# Substitutions in a nanobody against a Bacillus glutaredoxin domain-containing protein

The target is a glutaredoxin domain-containing protein from Bacillus.

Target sequence: MKKIITVYGSDNCQFCIMLKIWLEKNGIKYAMKDVNQNDVKIEFQTYNAQGIPLIIIKDLETRTEQKIVGFNEERLKNAIIK

Starting nanobody, numbered sequentially along the chain: QVQLQESGGGLVQPGGSLRLSCAASGFTFSDSYMSWVRQAPGEGREWVSSIGSSGDYTYYADSVKGRFTIARDNVKNTLYLLMDSLKSDDTAVYYCARLGDDGHMSSSMYDSWGQGTQVTVSS

Co-folded model of the target and the binder:
């Protein structure tokens, strides 16, 4: 897999917890960034996302970036697996 | 019209077990993510557990992991929560809720709620 997946979220966010479980059950490597940390909060705000979780998928082959807001299994499968 | 009706709550001693049920009607139950959410006296609502539409994926808050089991029966349109090893901190009204289609984000995403069933854990 030639994709780098970063998740902006929080440990007490239900959809962030659900996302982590889904990613791990599907064997998908990811980096978790906690939006309660000051530096991460500033970084997260630059995306102007409606909420968390925010998933950033960087395709190293095409040098493109995809943004998914929220836990949506269908969109995540299409973006990461298919 | 969407209807969700919880049952099975009651008074139990610490260490006890209860099985909650939620009868669903007025929508295609097998297409929806479902959740249990609880509210303790004087507290805000707390997410407990969620289950995907087929039942293949189950999700639990850390406070209940290993003690609670969420399940669904898509033939009977019923959601379940099996609660084992109950503690006083589990005392709450337990609600069955349907997750909406929008985003599943940090804001409230539930578009339908039941009336709730009281669970009281006391010695």
């Amino acid at each position: 897999m030639k994709k780098i997946i970063t998740v902006y979220g929080s440990d007490n966010c239900q959809f962030c917890i659900m996302l982590k479980i889904w990613l791990e059950k599907n064997g998908i490597k990811y980096a978790m960034k906690d939006v309660n940390q000051n530096d991460v909060k500033i970084e997260f705000q630059t995306y102007n996302a409606q909420g968390i979780p925010l998933i950033i998928i960087k395709d190293l082959e095409t040098r493109t970036e995809q943004k998914i807001v929220g836990f949506n299994e269908e969109r995540l499968k299409n973006a990461i697996i298919k | 019209q969407v209807q969700l009706q919880e049952s099975g709550g009651g008074l139990v001693q610490p260490g006890g077990s209860l099985r909650l049920s939620c009868a669903a009607s007025g929508f295609t139950f097998s297409d929806s993510y479902m959740s249990w959410v609880r509210q303790a006296p004087g507290e805000g609502r707390e997410w407990v557990s969620s289950i995907g539409s087929s039942g293949d994926y189950t999700y639990y808050a850390d406070s209940v992991k290993g003690r609670f089991t969420i399940a669904r029966d898509n033939v009977k349109n019923t959601l379940y929560l099996l609660m084992d090893s109950l503690k006083s901190d589990d005392t709450a009204v337990y609600y069955c809720a349907r997750l909406g289609d929008d985003g599943h984000m940090s804001s409230s995403m539930y578009d339908s709620w039941g009336q709730g069933t009281q669970v009281t854990v006391s010695s």

Every structure here is computed, and every change in binding is a prediction rather than a measurement.

1. The nanobody substitutions p.Tyr33Ser/p.Met105Phe are predicted to be deleterious relative to the starting design, which remains our reference. In CDR1, Tyr33 rests against target Met18 and Phe71 and hydrogen-bonds to Glu73; in CDR3, Met105 meets target Gln50. The candidate cannot be placed reliably on the target, so neither substitution can be singled out.

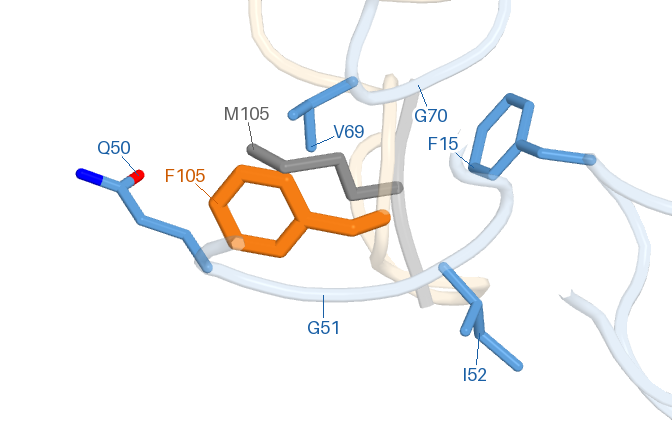
The site of p.Met105Phe, with the old side chain gray, the new one orange and target residues, including Gln50 and Ile52, blue. Dashes in these pictures mark polar contacts in a single prediction; the text goes by what most predictions agree on, which may be fewer bonds.

2. With p.Met105Glu/p.Met109Ala, the nanobody is predicted to bind far better, and this becomes the reference. Glu105 trades target Gln50 for Cys13 and Ile52, hydrogen-bonds to the Gln14 backbone and pairs its own backbone with that of Ile52. Ala109 keeps methionine's contact with target Phe15. The new hydrogen bonds may anchor CDR3, but the credit belongs to the pair.

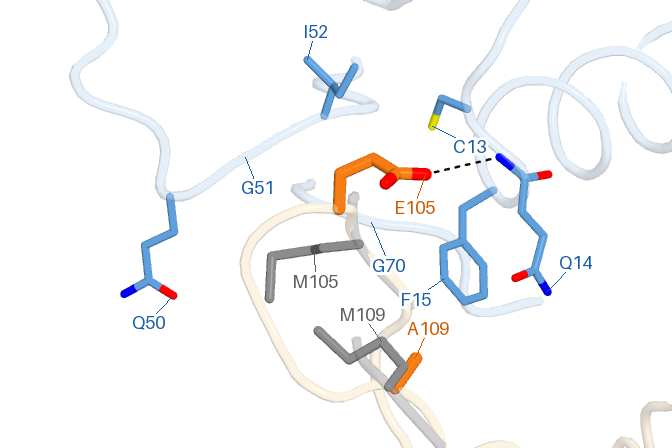
Substitutions p.Met105Glu/p.Met109Ala beside target Cys13, Gln14, Phe15 and Ile52.

3. Candidate p.Tyr57Gln/p.Glu105Tyr is a poorer predicted binder. In CDR2, Tyr57 lies against target Trp22, Lys25 and Glu73 and hydrogen-bonds to Asn26; glutamine offers only a hydrogen bond to Glu73. Tyr105 leaves target Cys13, Gln14 and Ile52 for Gln50, Gly51, Val69 and Gly70. New bonds between nanobody His104 and target Phe71 apparently do not compensate.

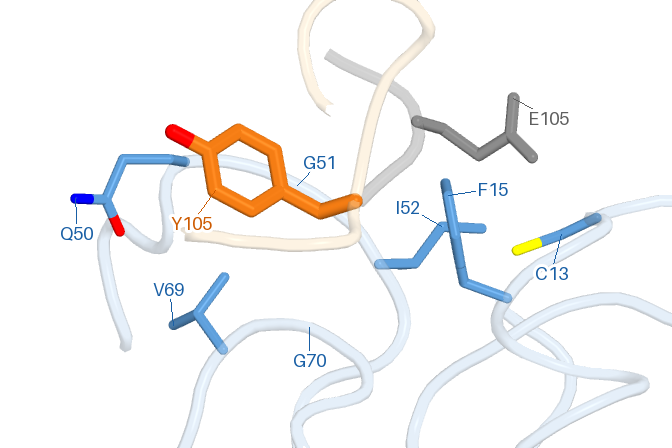
Substitution p.Glu105Tyr among target Cys13, Gln50, Ile52 and Val69.

4. The pair p.Tyr59Val/p.Asp101Tyr is predicted to be strongly deleterious. In the reference, CDR2 Tyr59 covers target Met18 and Ile21, and the backbone of CDR3 Asp101 bonds to target Asn72. No dependable complex emerges. Valine may be too short for that hydrophobic helix surface, though added bulk at 101 could also matter.

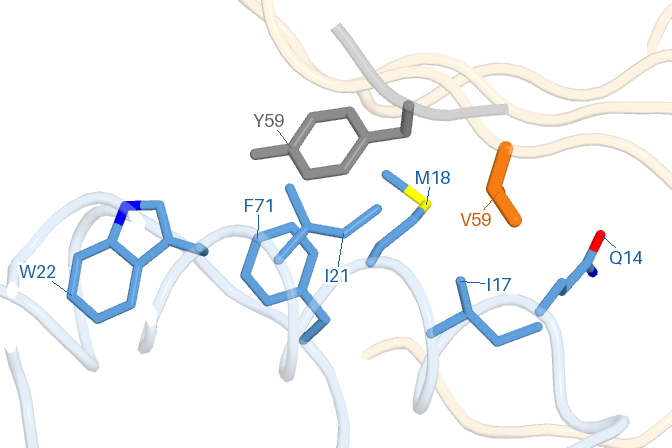
Substitution p.Tyr59Val facing target Met18 and Ile21.

5. Combining p.Tyr57Arg/p.Tyr110Thr gives a much poorer predicted binder. The substitutions remove both the ring beside target Trp22 and the CDR3 tyrosine that hydrogen-bonds to target Gln14. The modelled arrangement is too uncertain to say what the replacements touch.

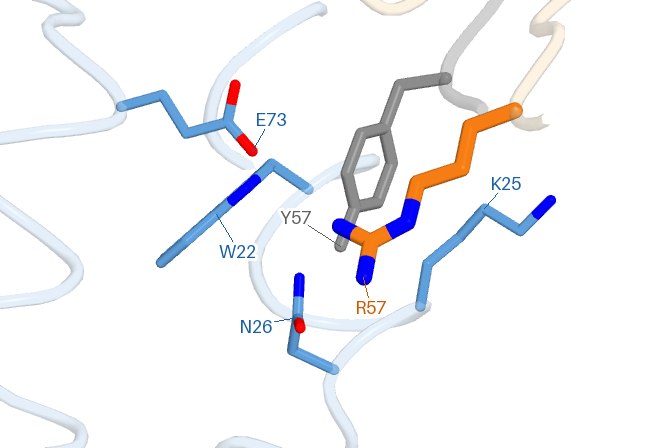
Substitution p.Tyr57Arg near target Trp22, Lys25, Asn26 and Glu73.

6. On its own, p.Tyr57Arg is also predicted to bind far worse, again without a trustworthy placement. This substitution is therefore damaging even with nanobody Tyr110 intact. Arginine might seem suited to target Glu73, but it probably replaces the aromatic packing poorly and brings positive charge near target Lys25.

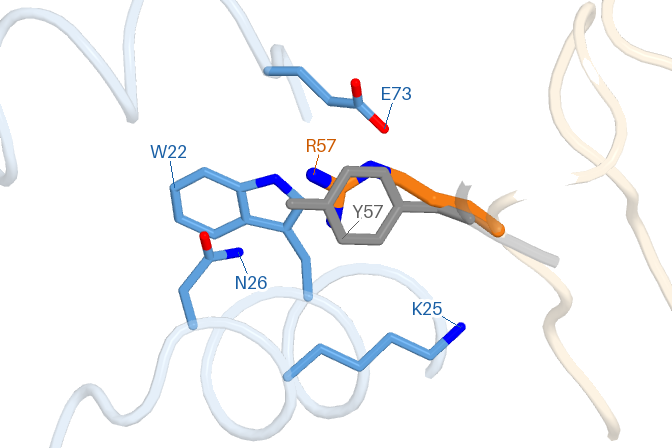
Substitution p.Tyr57Arg with target Trp22, Lys25, Asn26 and Glu73.

7. Candidate p.Tyr59Trp/p.Leu99Met is predicted to bind worse. Trp59 keeps target Met18 and Ile21, adds Ile17 and bonds to the Met18 backbone. In CDR3, Met99 retains target Phe15 and adds Met18. However, nanobody framework residue Trp47 loses target Ile17 and Met18, suggesting that the newcomers displace a useful neighbour.

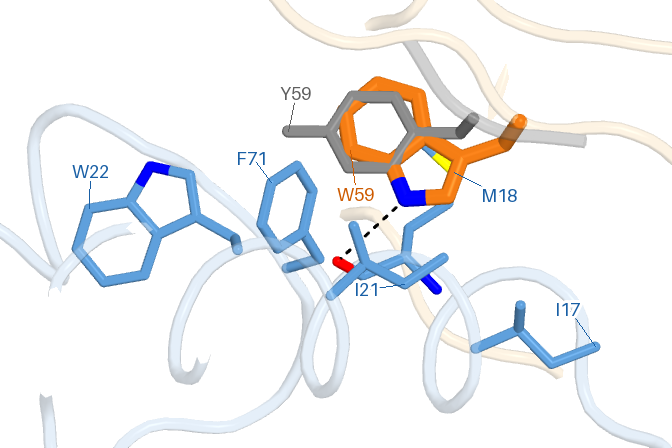
Substitution p.Tyr59Trp beside target Ile17, Met18 and Ile21.

8. The substitution p.Ser50Ile is predicted to be strongly deleterious. The small CDR2 serine sits against target Met18, which nanobody Tyr33, Trp47 and Tyr59 also touch. Branched isoleucine may overcrowd this cluster, although there is no reliable complex in which to check.

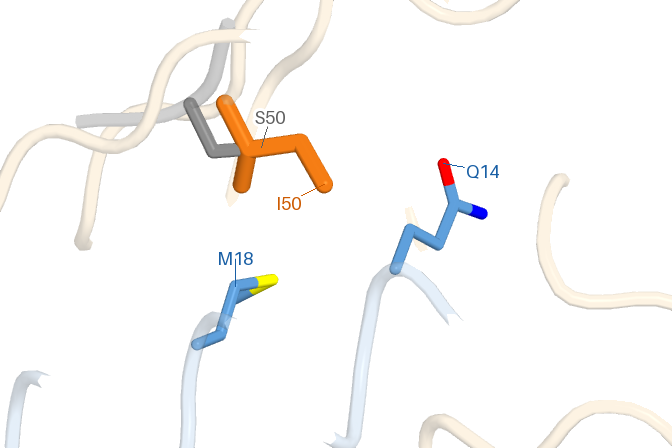
Substitution p.Ser50Ile next to target Gln14 and Met18.

9. Candidate p.Asp101His/p.His104Tyr is a better predicted binder and takes over as the reference. Tyr104 preserves histidine's contacts with target Gln50 and Val69 and extends to Gly51, perhaps covering these loops more fully. Position 101 loses its backbone bond to target Asn72, while nanobody Asp102 now touches and hydrogen-bonds to that residue.

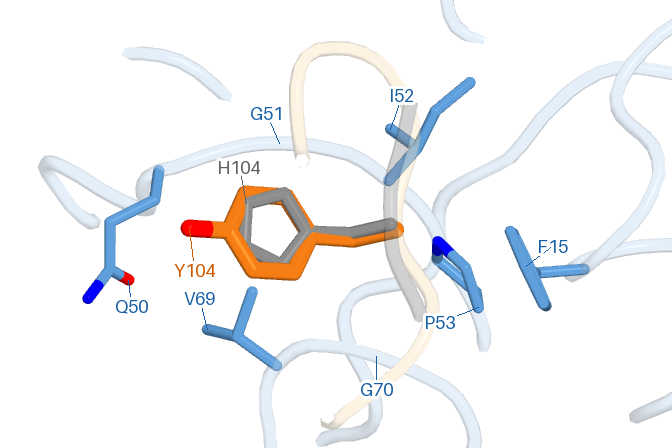
Substitution p.His104Tyr among target Gln50, Gly51 and Val69.

10. With p.Tyr59Leu/p.Gly103Gln, predicted binding is far worse, and no convincing arrangement forms. Position 59 again loses the ring that covers target Met18 and Ile21. In CDR3, Gly103 makes a backbone-to-backbone hydrogen bond with target Phe71, a close approach that a side chain might obstruct. Either change could be responsible.

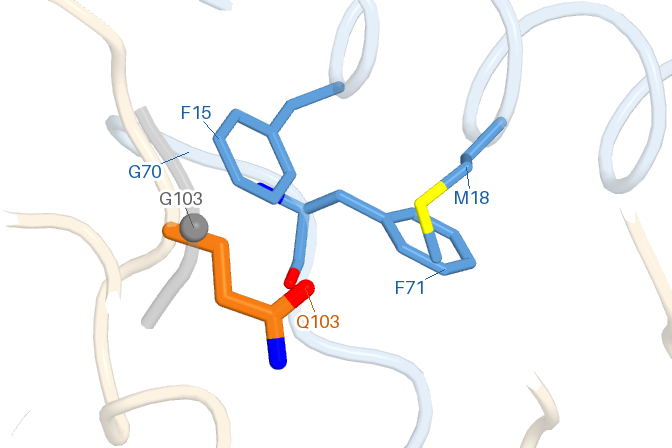
Substitution p.Gly103Gln near target Phe15, Gly70 and Phe71.

11. The pair p.Tyr104Asn/p.Glu105Tyr is predicted to be deleterious. Asn104 only grazes the target loops that tyrosine covers, and Tyr105 exchanges target Cys13 and Ile52 for Phe15 and Phe71. Nanobody Asp102 also loses target Asn72 and its salt bridge to Arg75, so the disturbance seems to spread along CDR3.

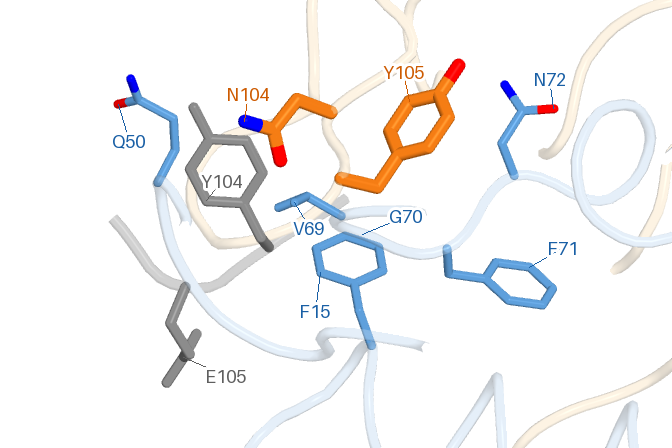
Substitutions p.Tyr104Asn/p.Glu105Tyr, with the old nanobody overlaid on the new pose, near target Phe15, Gln50, Val69 and Phe71.

12. Candidate p.Glu105Asn is predicted to bind worse. Asparagine keeps the backbone pairing with target Ile52 but no longer nestles against Cys13 or Ile52. Nanobody Asp102 again lets go of target Asn72 and Arg75. The backbone bond alone appears insufficient to hold the loop as before.

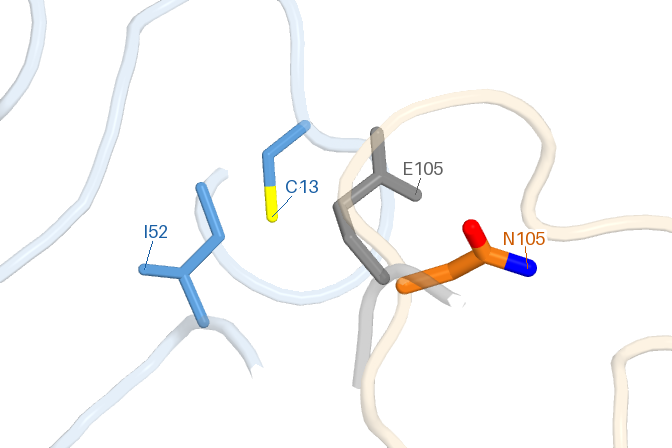
Substitution p.Glu105Asn beside target Cys13 and Ile52.

13. Introducing p.Tyr57Asn yields a much poorer predicted binder. Asparagine hydrogen-bonds to target Glu73 but gives up Trp22, Lys25 and Asn26, although nanobody Tyr59 now reaches target Trp22. Taken with glutamine and arginine, this suggests that polar groups cannot replace the broad ring at 57.

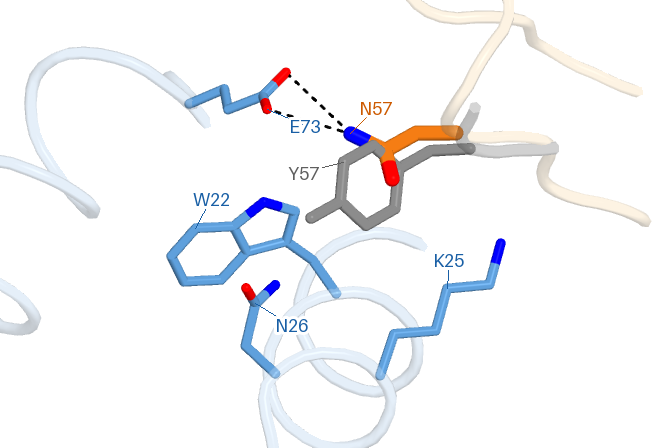
Substitution p.Tyr57Asn facing target Trp22, Lys25, Asn26 and Glu73.

14. Together, p.Tyr104Met/p.Glu105Leu are predicted to be deleterious. Met104 merely brushes target Gln50, Gly51 and Ile52, while Leu105 meets target Gly51 instead of Cys13 and Ile52. The nanobody shifts: its Trp47 loses target Met18, and its Tyr57 loses target Lys25 and Asn26. Contacts gained elsewhere seem not to repay these losses.

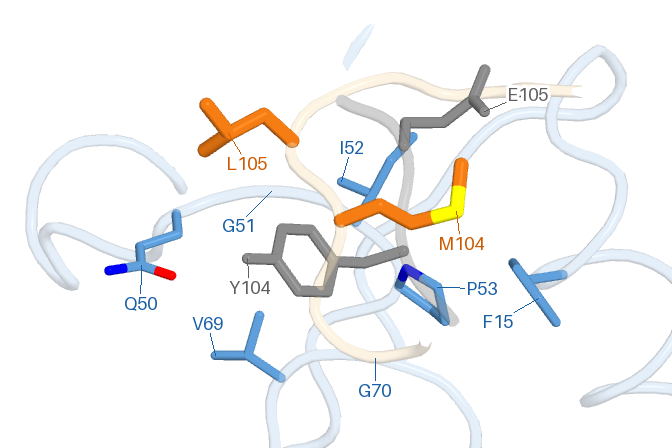
Substitutions p.Tyr104Met/p.Glu105Leu near target Gln50, Gly51 and Ile52.

15. Candidate p.Tyr33Met/p.Glu105Ser is predicted to be roughly neutral, so the reference stands. Met33 still touches target Met18, Phe71 and Glu73, without tyrosine's hydrogen bond; nanobody Tyr59 now bonds to that glutamate. Ser105 loses target Cys13 but stays against Ile52, with added hydrogen bonding to its backbone. Both substitutions may be tolerated, or their effects may cancel.

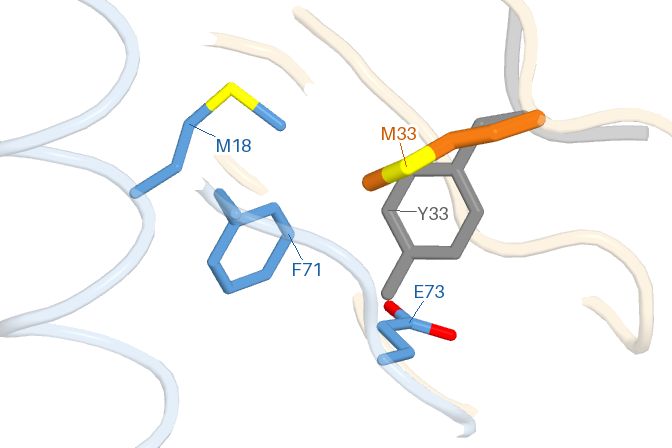
Substitution p.Tyr33Met among target Met18, Phe71 and Glu73.

16. The charge reversal p.Asp56Lys is predicted to be strongly deleterious. In CDR2, Asp56 has only a glancing contact with target Lys25, and lysine finds no stable partner. Repulsion between the lysines is plausible, but the contacts do not explain so large an effect.

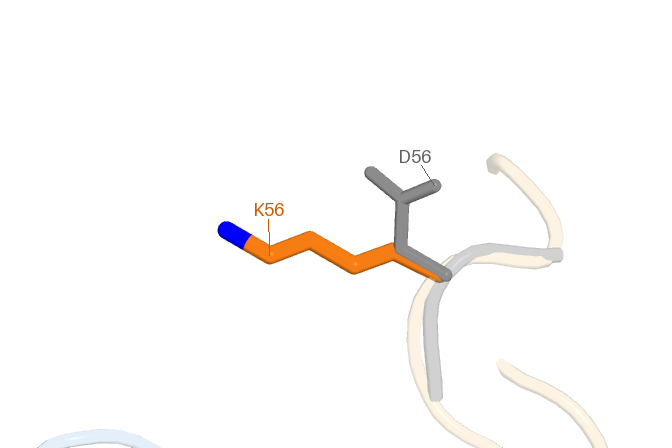
Substitution p.Asp56Lys, with no target residue near enough to draw.

17. The reversion p.His101Asp is predicted to be beneficial and becomes the reference. Histidine has no lasting target contact, whereas the Asp101 backbone bonds to target Arg75. Nanobody Asp102 also forms a backbone bond to that arginine, giving up its salt bridge and its contacts with target Asn72. Extra negative charge may suit this neighbourhood.

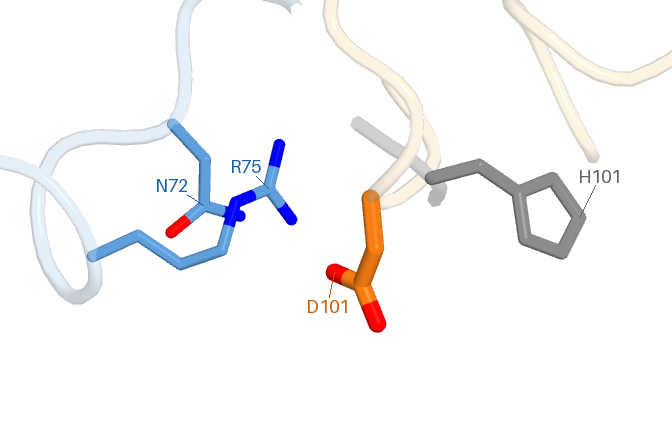
Substitution p.His101Asp beside target Asn72 and Arg75.

Candidate 17 is the best overall and is predicted to bind far better than the start. It carries p.His104Tyr/p.Met105Glu/p.Met109Ala. Because it differs from candidate 2 only at position 104, its predicted advantage over that candidate belongs to the tyrosine.

Final nanobody: QVQLQESGGGLVQPGGSLRLSCAASGFTFSDSYMSWVRQAPGEGREWVSSIGSSGDYTYYADSVKGRFTIARDNVKNTLYLLMDSLKSDDTAVYYCARLGDDGYESSSAYDSWGQGTQVTVSS

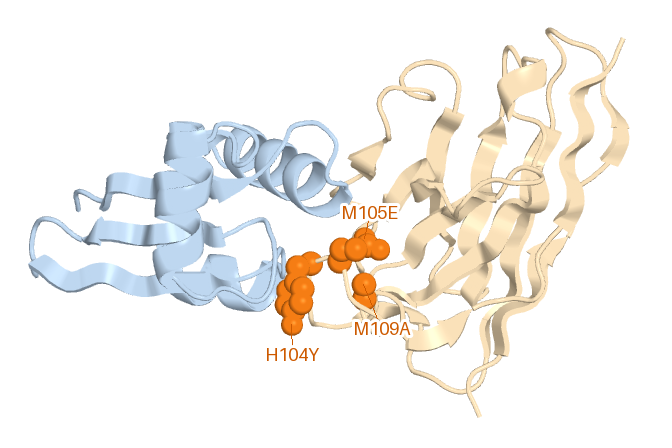
The whole final complex, with the target pale blue, the nanobody pale orange and side chains that differ from the start as orange spheres.

Along the target's helices, the predictions favor aromatic cover: nanobody Tyr57 against target Trp22 and Lys25, Tyr59 against target Met18 and Ile21, and Trp47 against target Ile17 and Met18. The evidence is clearest for Tyr57, since 59 changes only in pairs and 47 is never varied. Nearby on the nanobody, they favor a small residue at 50, aspartate over lysine at 56, and tyrosine or possibly methionine at 33.

In CDR3, they favor Asp101 near target Arg75 and Tyr104 across target Gln50, Gly51, Val69 and Gly70. The best design also keeps Gly103 bonded to target Phe71, Leu99 and Ala109 against target Phe15, and Tyr110 bonded to target Gln14. At nanobody position 105, they favor glutamate, or possibly serine, although Glu105 shows no steady contact in the final model. They argue against removing the ring at 57, adding bulk at 50 or placing positive charge at 56, and against gaining contacts at a neighbouring residue's expense.